# Side-chain choices in a minibinder for an ArsR family regulator

The target is an ArsR family transcriptional regulator from Bacteroidales.

Target sequence: MDVNYKIIDTRRIMDYISSCPEAVLVEDIIRHSGADKLRVYPALFELEQSGWLEVTEREELGAPMMVRQQR

Starting minibinder: SLESLSREEKEALFRSLMYKAIALFAEVADRGVDTERAERLYERYKEVLKEANASVRVLRRMMDIIRELEEILQ

Predicted structure:
Amino acid sequence: MDVNYKIIDTRRIMDYISSCPEAVLVEDIIRHSGADKLRVYPALFELEQSGWLEVTEREELGAPMMVRQQR
Amino acid sequence: SLESLSREEKEALFRSLMYKAIALFAEVADRGVDTERAERLYERYKEVLKEANASVRVLRRMMDIIRELEEILQ
Repeated sequence: MDVNYKIIDTRRIMDYISSCPEAVLVEDIIRHSGADKLRVYPALFELEQSGWLEVTEREELGAPMMVRQQR
Repeated sequence: SLESLSREEKEALFRSLMYKAIALFAEVADRGVDTERAERLYERYKEVLKEANASVRVLRRMMDIIRELEEILQ
């Protein structure tokens, strides 16, 4: 069985976000979570759809800019 | 044609292209191919995501990124 880096990287992203008491910048997730940067936006989309996180600020055209764990 | 789309239609198209690119980047990451090219496309993608308007030029930049991602995956 091959290692499923999607699951690993999603956990890295979740751990980073949950370690922060306030909303975090997506750029900080990219730099500091340890996840493959190509998986960050896919993971954020899935986590938002599942209700695990909320997007607190968006770029003008809709990309997530700041997120936090759903309270 | 892109020039004939209303402002609202261009914004909706941008969002659609944004999510399509998201899925393609995930697939490229899963396959682990052409990683240097994929990283350069990712930097271009991030720049496009920061644009204030869904102009024809911005839409074409996103479409180009998608086309190149599809080439990697073929």

However plausible they look, the structures and binding effects described here are computed, and none has been measured.

## The binder's loop and second helix

The first candidate carries A52G, at a loop alanine that only grazes the target's E60 and L61. Predicted binding is unchanged, so the starting design remains the reference, the best design so far and the one each mutation is made on. Glycine is just as marginal a contact, which suggests the methyl group contributes little.

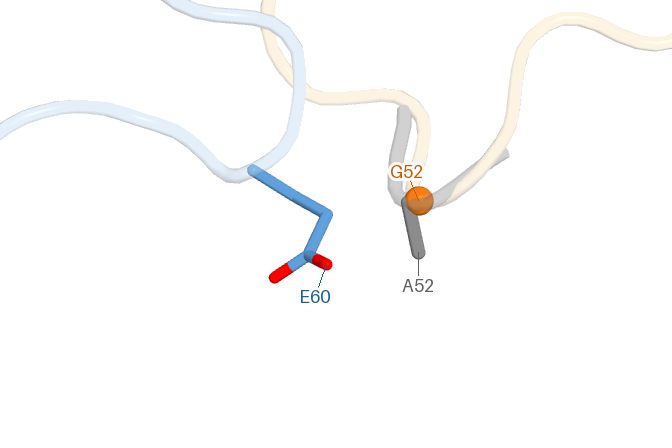
A52G beside target E60, with the old side chain in gray, the new one in orange and the target in blue. Here and below, any dashes link polar atoms that lie close in one sampled model; only those that persist from model to model count as bonds in the text.

Next is T35R, at a helix 2 threonine with no consistent target contact. This candidate is predicted to bind far better and becomes the reference. The arginine forms a salt bridge with target D36 and rests against target L38, while binder K50 loses its salt bridge to target E27. Reach probably matters here: arginine can deliver a positive charge to the aspartate while its aliphatic stem covers the leucine.

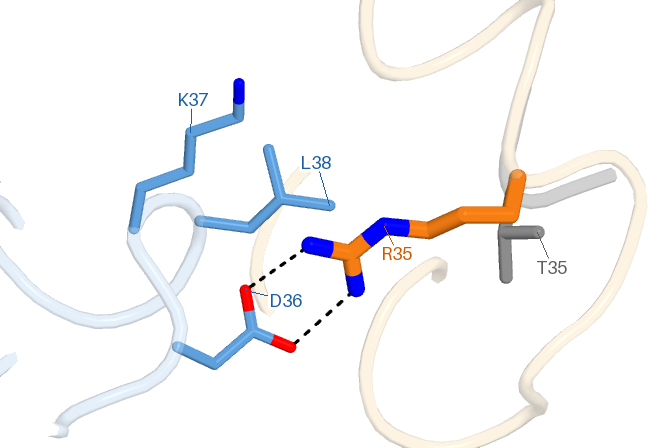
T35R with target D36, K37 and L38.

One turn along, E39L replaces a glutamate that lies against target K37 and pairs with its charge. The mutation is predicted to be tolerated, but is not kept. Leucine contacts target K37 and L38, and binder R35 comes off L38, so the new nonpolar contact may simply offset what is lost.

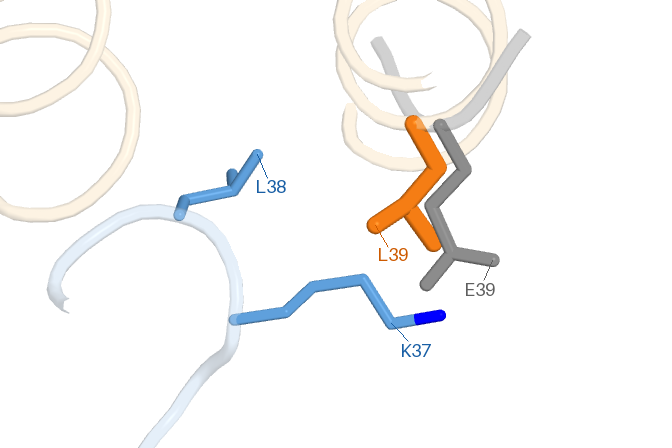
E39L with target K37 and L38.

L49Y changes a helix 2 leucine seated against target Y41 and A63. Predicted binding is reduced, and leucine stays. The tyrosine keeps both neighbors, hydrogen bonds to Y41 and reaches target E59, while binder K46 loses its salt bridge to target E27. The ring may be an awkward fit despite its added contacts.

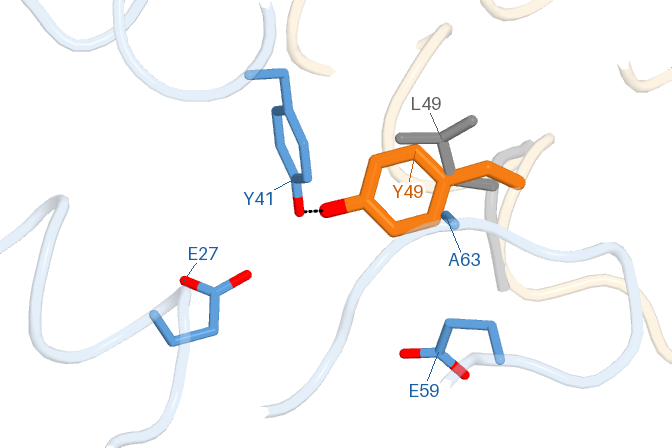
L49Y among target E27, Y41, E59 and A63.

K46R alters the lysine that pairs with target E27 in the reference. The candidate is predicted to bind about as well, so the reference stands. Arginine preserves the salt bridge, and binder K50 also pairs with E27. A second positive partner for that glutamate apparently adds little.

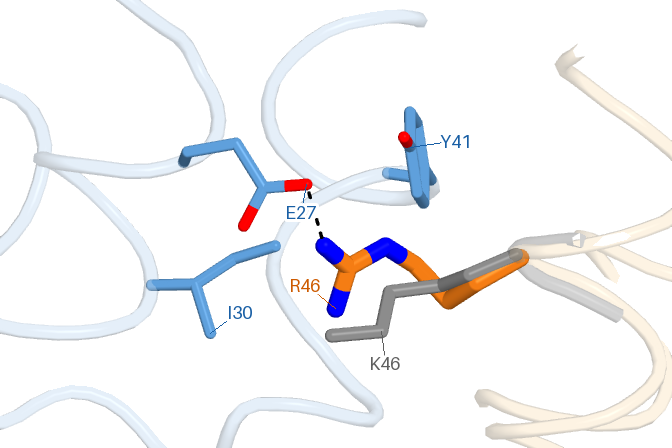
K46R with target E27, I30 and Y41.

Back in the loop, A52N puts an amide in place of the alanine skimming target E60 and L61. There is no real change in predicted binding, and alanine is retained. Asparagine engages the target no more than alanine or glycine does, as expected for a peripheral position.

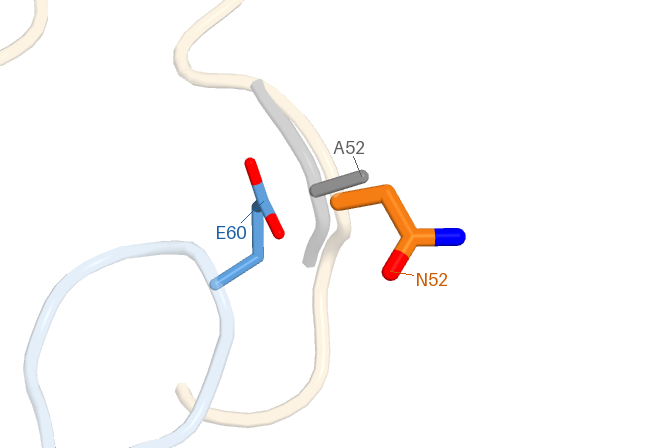
A52N near target E60.

## The first helix and the contacts around target L61

D30E lengthens a helix 1 aspartate that forms a salt bridge with target R39. It is predicted to be tolerated, without a gain that would carry it forward. The glutamate has no stable target contact, which suggests this particular salt bridge is dispensable.

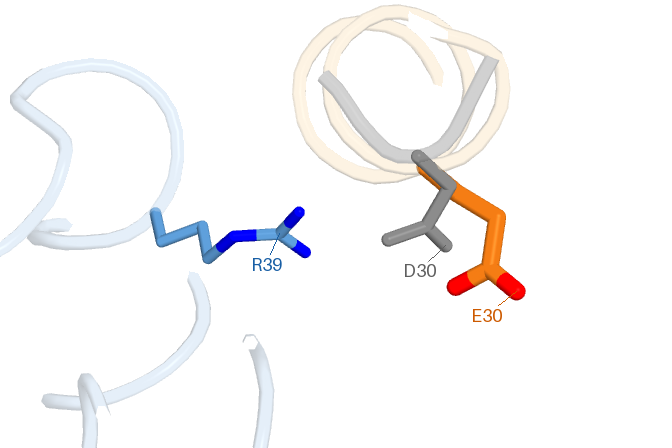
D30E with target R39.

M18L swaps out a helix 1 methionine lying over G62 and A63 in a target loop. This candidate is predicted to bind worse and is dropped. Leucine makes only faint contact with A63. It probably cannot extend to the loop as the longer, unbranched methionine does.

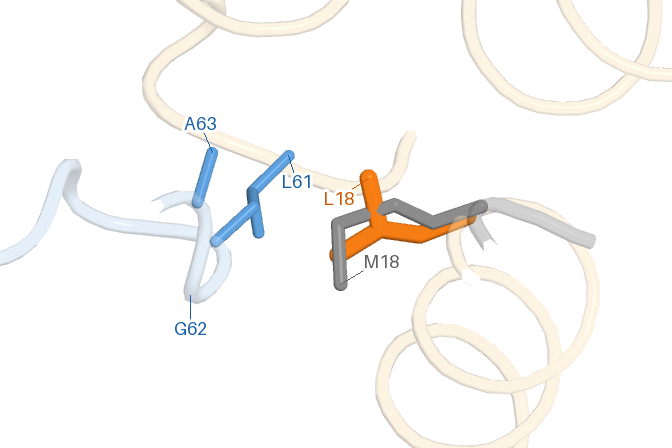
M18L facing target L61, G62 and A63.

E51K reverses the charge of a binder loop residue at the fringe of target E60 and L61. Predicted binding stays level, and the reference keeps its glutamate. The lysine hardly meets either residue, so it seems poorly placed to exploit the negative charge on E60.

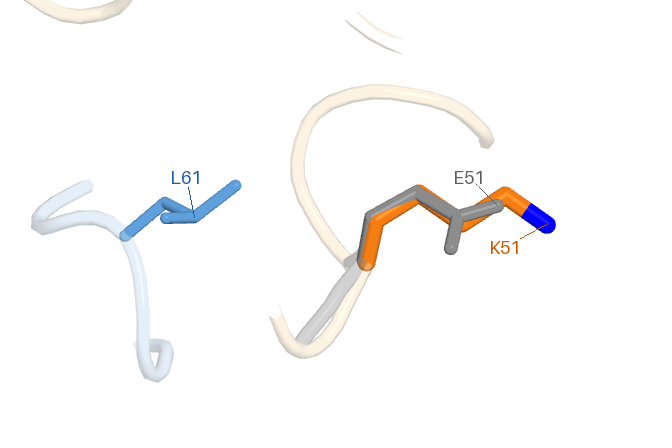
E51K near target L61.

F14W enlarges the helix 1 ring that leans on target L61. The mutation is predicted to be damaging, so phenylalanine remains. Tryptophan still leans on L61, and the contacts alone do not explain the difference.

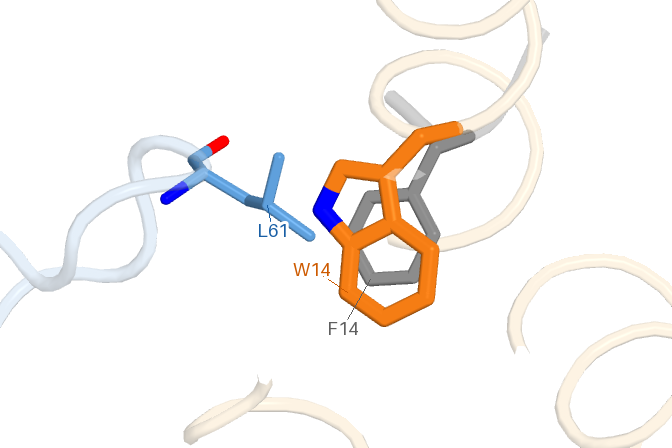
F14W with target L61.

## The second helix around target Y41

L49M puts methionine in place of the leucine touching target Y41 and A63. Predicted binding is sharply reduced, and the candidate is set aside. Both contacts survive, although binder K46 again loses its bridge to target E27. Since methionine is also nonpolar, this result and the tyrosine one suggest that leucine's compact, branched shape matters.

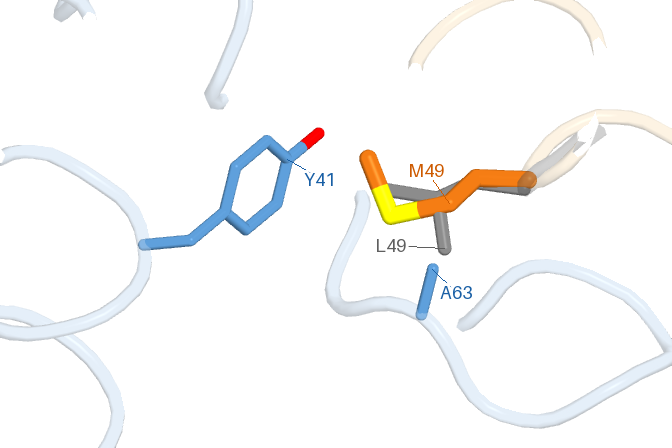
L49M with target Y41 and A63.

Next door, K50H replaces a lysine that only brushes target E27 and E59 in the reference. The candidate is predicted to bind much the same and is not adopted. Histidine makes a hydrogen bond to E59, perhaps worth little more than the bonds to water it would replace.

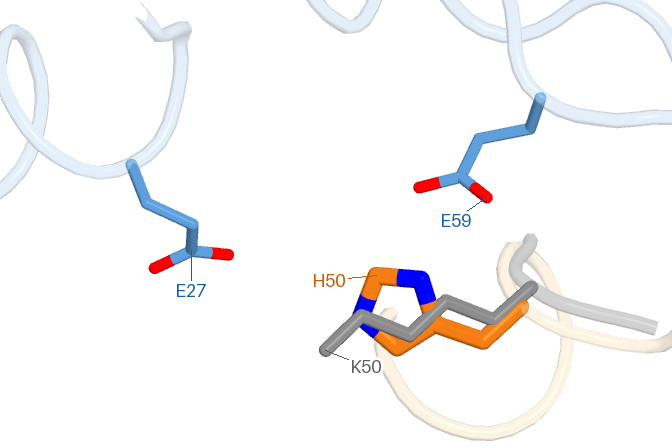
K50H with target E27 and E59.

L49Q brings a polar amide to the leucine's place against target Y41 and A63. It is predicted to bind far worse, leaving the reference as it is. Glutamine holds A63 but loses Y41. Binder Y42 also loses its hydrogen bond to the backbone of target K37, and binder A54 comes away from target L61. Glutamine likely supplies neither the shape nor the nonpolar surface of leucine.

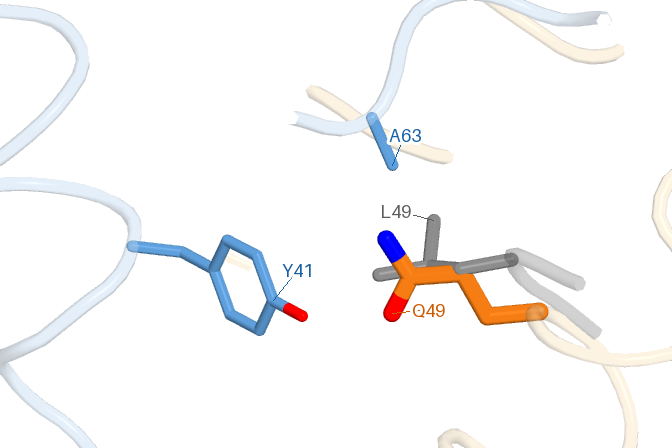
L49Q with target Y41 and A63.

Y42F removes the hydroxyl from a helix 2 tyrosine that contacts target K37 and L38 and hydrogen bonds to the K37 backbone. Predicted binding is improved, and this candidate, which also carries T35R, becomes the reference. Phenylalanine gives up the hydrogen bond but keeps both neighbors and adds target I30 and Y41. With no hydroxyl to satisfy, the ring can presumably settle more fully into this largely nonpolar patch.

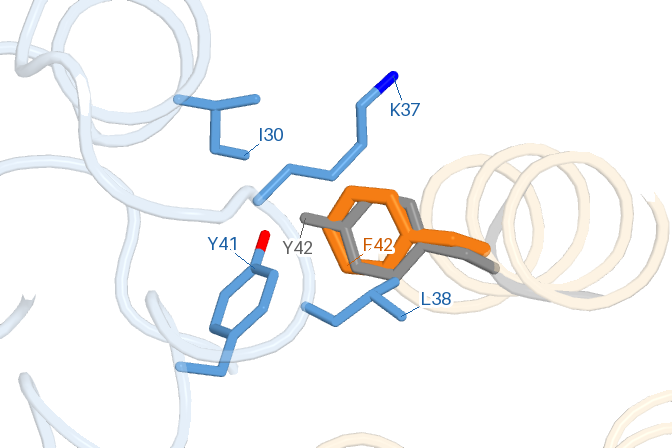
Y42F among target I30, K37, L38 and Y41.

## Aromatic and acidic positions on both helices

E11F places a ring on helix 1, where the glutamate scarcely reaches target L61. Predicted binding is unchanged, so the mutation is left out. Phenylalanine does meet L61, but binder A54 loses that same partner, and binder E43 loses its salt bridge to target K37. The gain and losses may cancel.

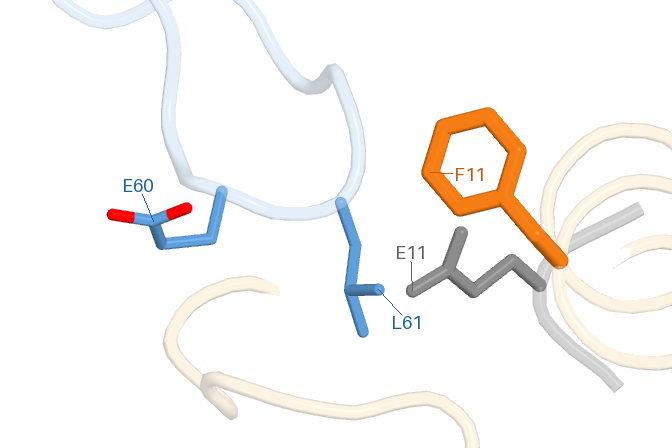
E11F with target E60 and L61.

Y19F takes the hydroxyl off the helix 1 tyrosine resting on target F45. This is predicted to be tolerated, and the reference keeps tyrosine. The ring stays on F45, while the bridge from binder E43 to target K37 disappears. Unlike at position 42, phenylalanine finds no additional partners, which may be why nothing is gained.

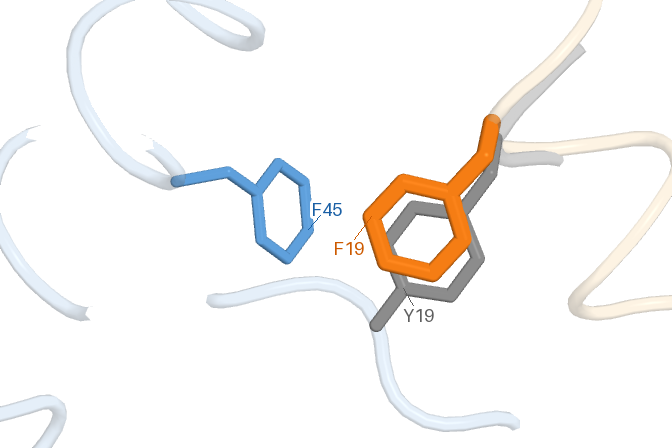
Y19F with target F45.

E43D shortens the helix 2 glutamate that pairs with target K37. The candidate is predicted to bind about equally well and is not taken forward. Aspartate hardly reaches the lysine, so this salt bridge also appears to contribute little.

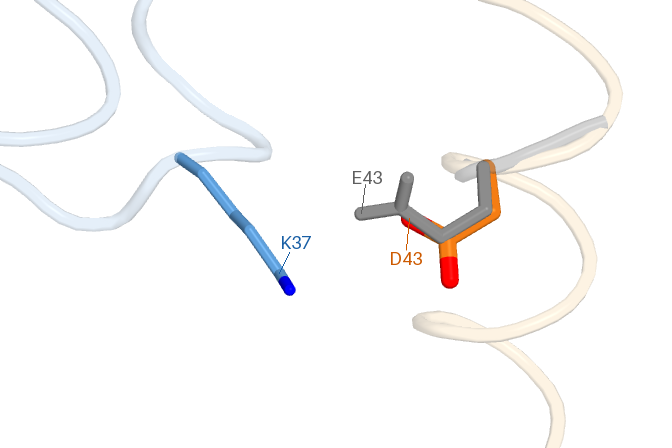
E43D with target K37.

Y45H substitutes a smaller, more polar ring for the helix 2 tyrosine lying against target Y41. The mutation is predicted to be damaging and is discarded. Histidine has no lasting target contact. Elsewhere, binder E11 gains contact with target L61 and binder A52 with target E60, while binder A54 leaves L61. Losing the aromatic contact with Y41 is the likeliest cause.

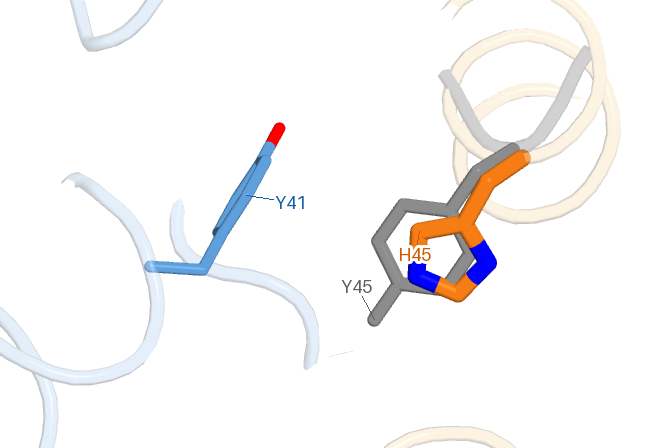
Y45H with target Y41.

## The whole interface

The best design overall carries T35R and Y42F, and is predicted to bind far better than the start, with a confidently modelled interface.

Final sequence: SLESLSREEKEALFRSLMYKAIALFAEVADRGVDRERAERLFERYKEVLKEANASVRVLRRMMDIIRELEEILQ

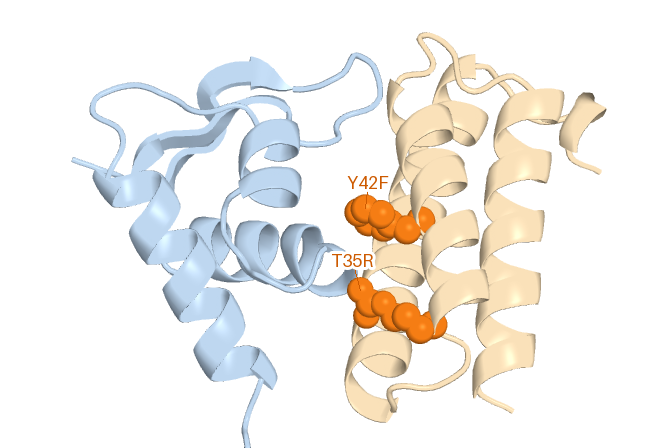
The final complex, with the target in pale blue, the binder in pale orange and the side chains from T35R and Y42F as orange spheres.

The predictions favor closely fitted nonpolar side chains around target L38 and Y41. On binder helix 2, that means phenylalanine over tyrosine at 42, tyrosine over histidine at 45, and leucine at 49, where tyrosine is predicted to bind worse and methionine or glutamine far worse. They also strongly favor arginine at binder position 35, long enough to reach both target D36 and L38.

On helix 1, they favor keeping binder F14 and M18 against the target loop from L61 to A63, and avoiding tryptophan at 14 or leucine at 18. Either tyrosine or phenylalanine serves at 19. Binder I22, F25, A26 and A29 cover the target helix from L38 to F45 in the model, though no candidate tests them.

The predictions are largely indifferent to the mutations tried at binder positions 11, 30, 39, 43, 46 and 50 to 52, even when a salt bridge or hydrogen bond comes or goes. What they favor is preserving the fit at 14, 18, 45 and 49, with a phenyl ring at 42 and a long, positive side chain at 35.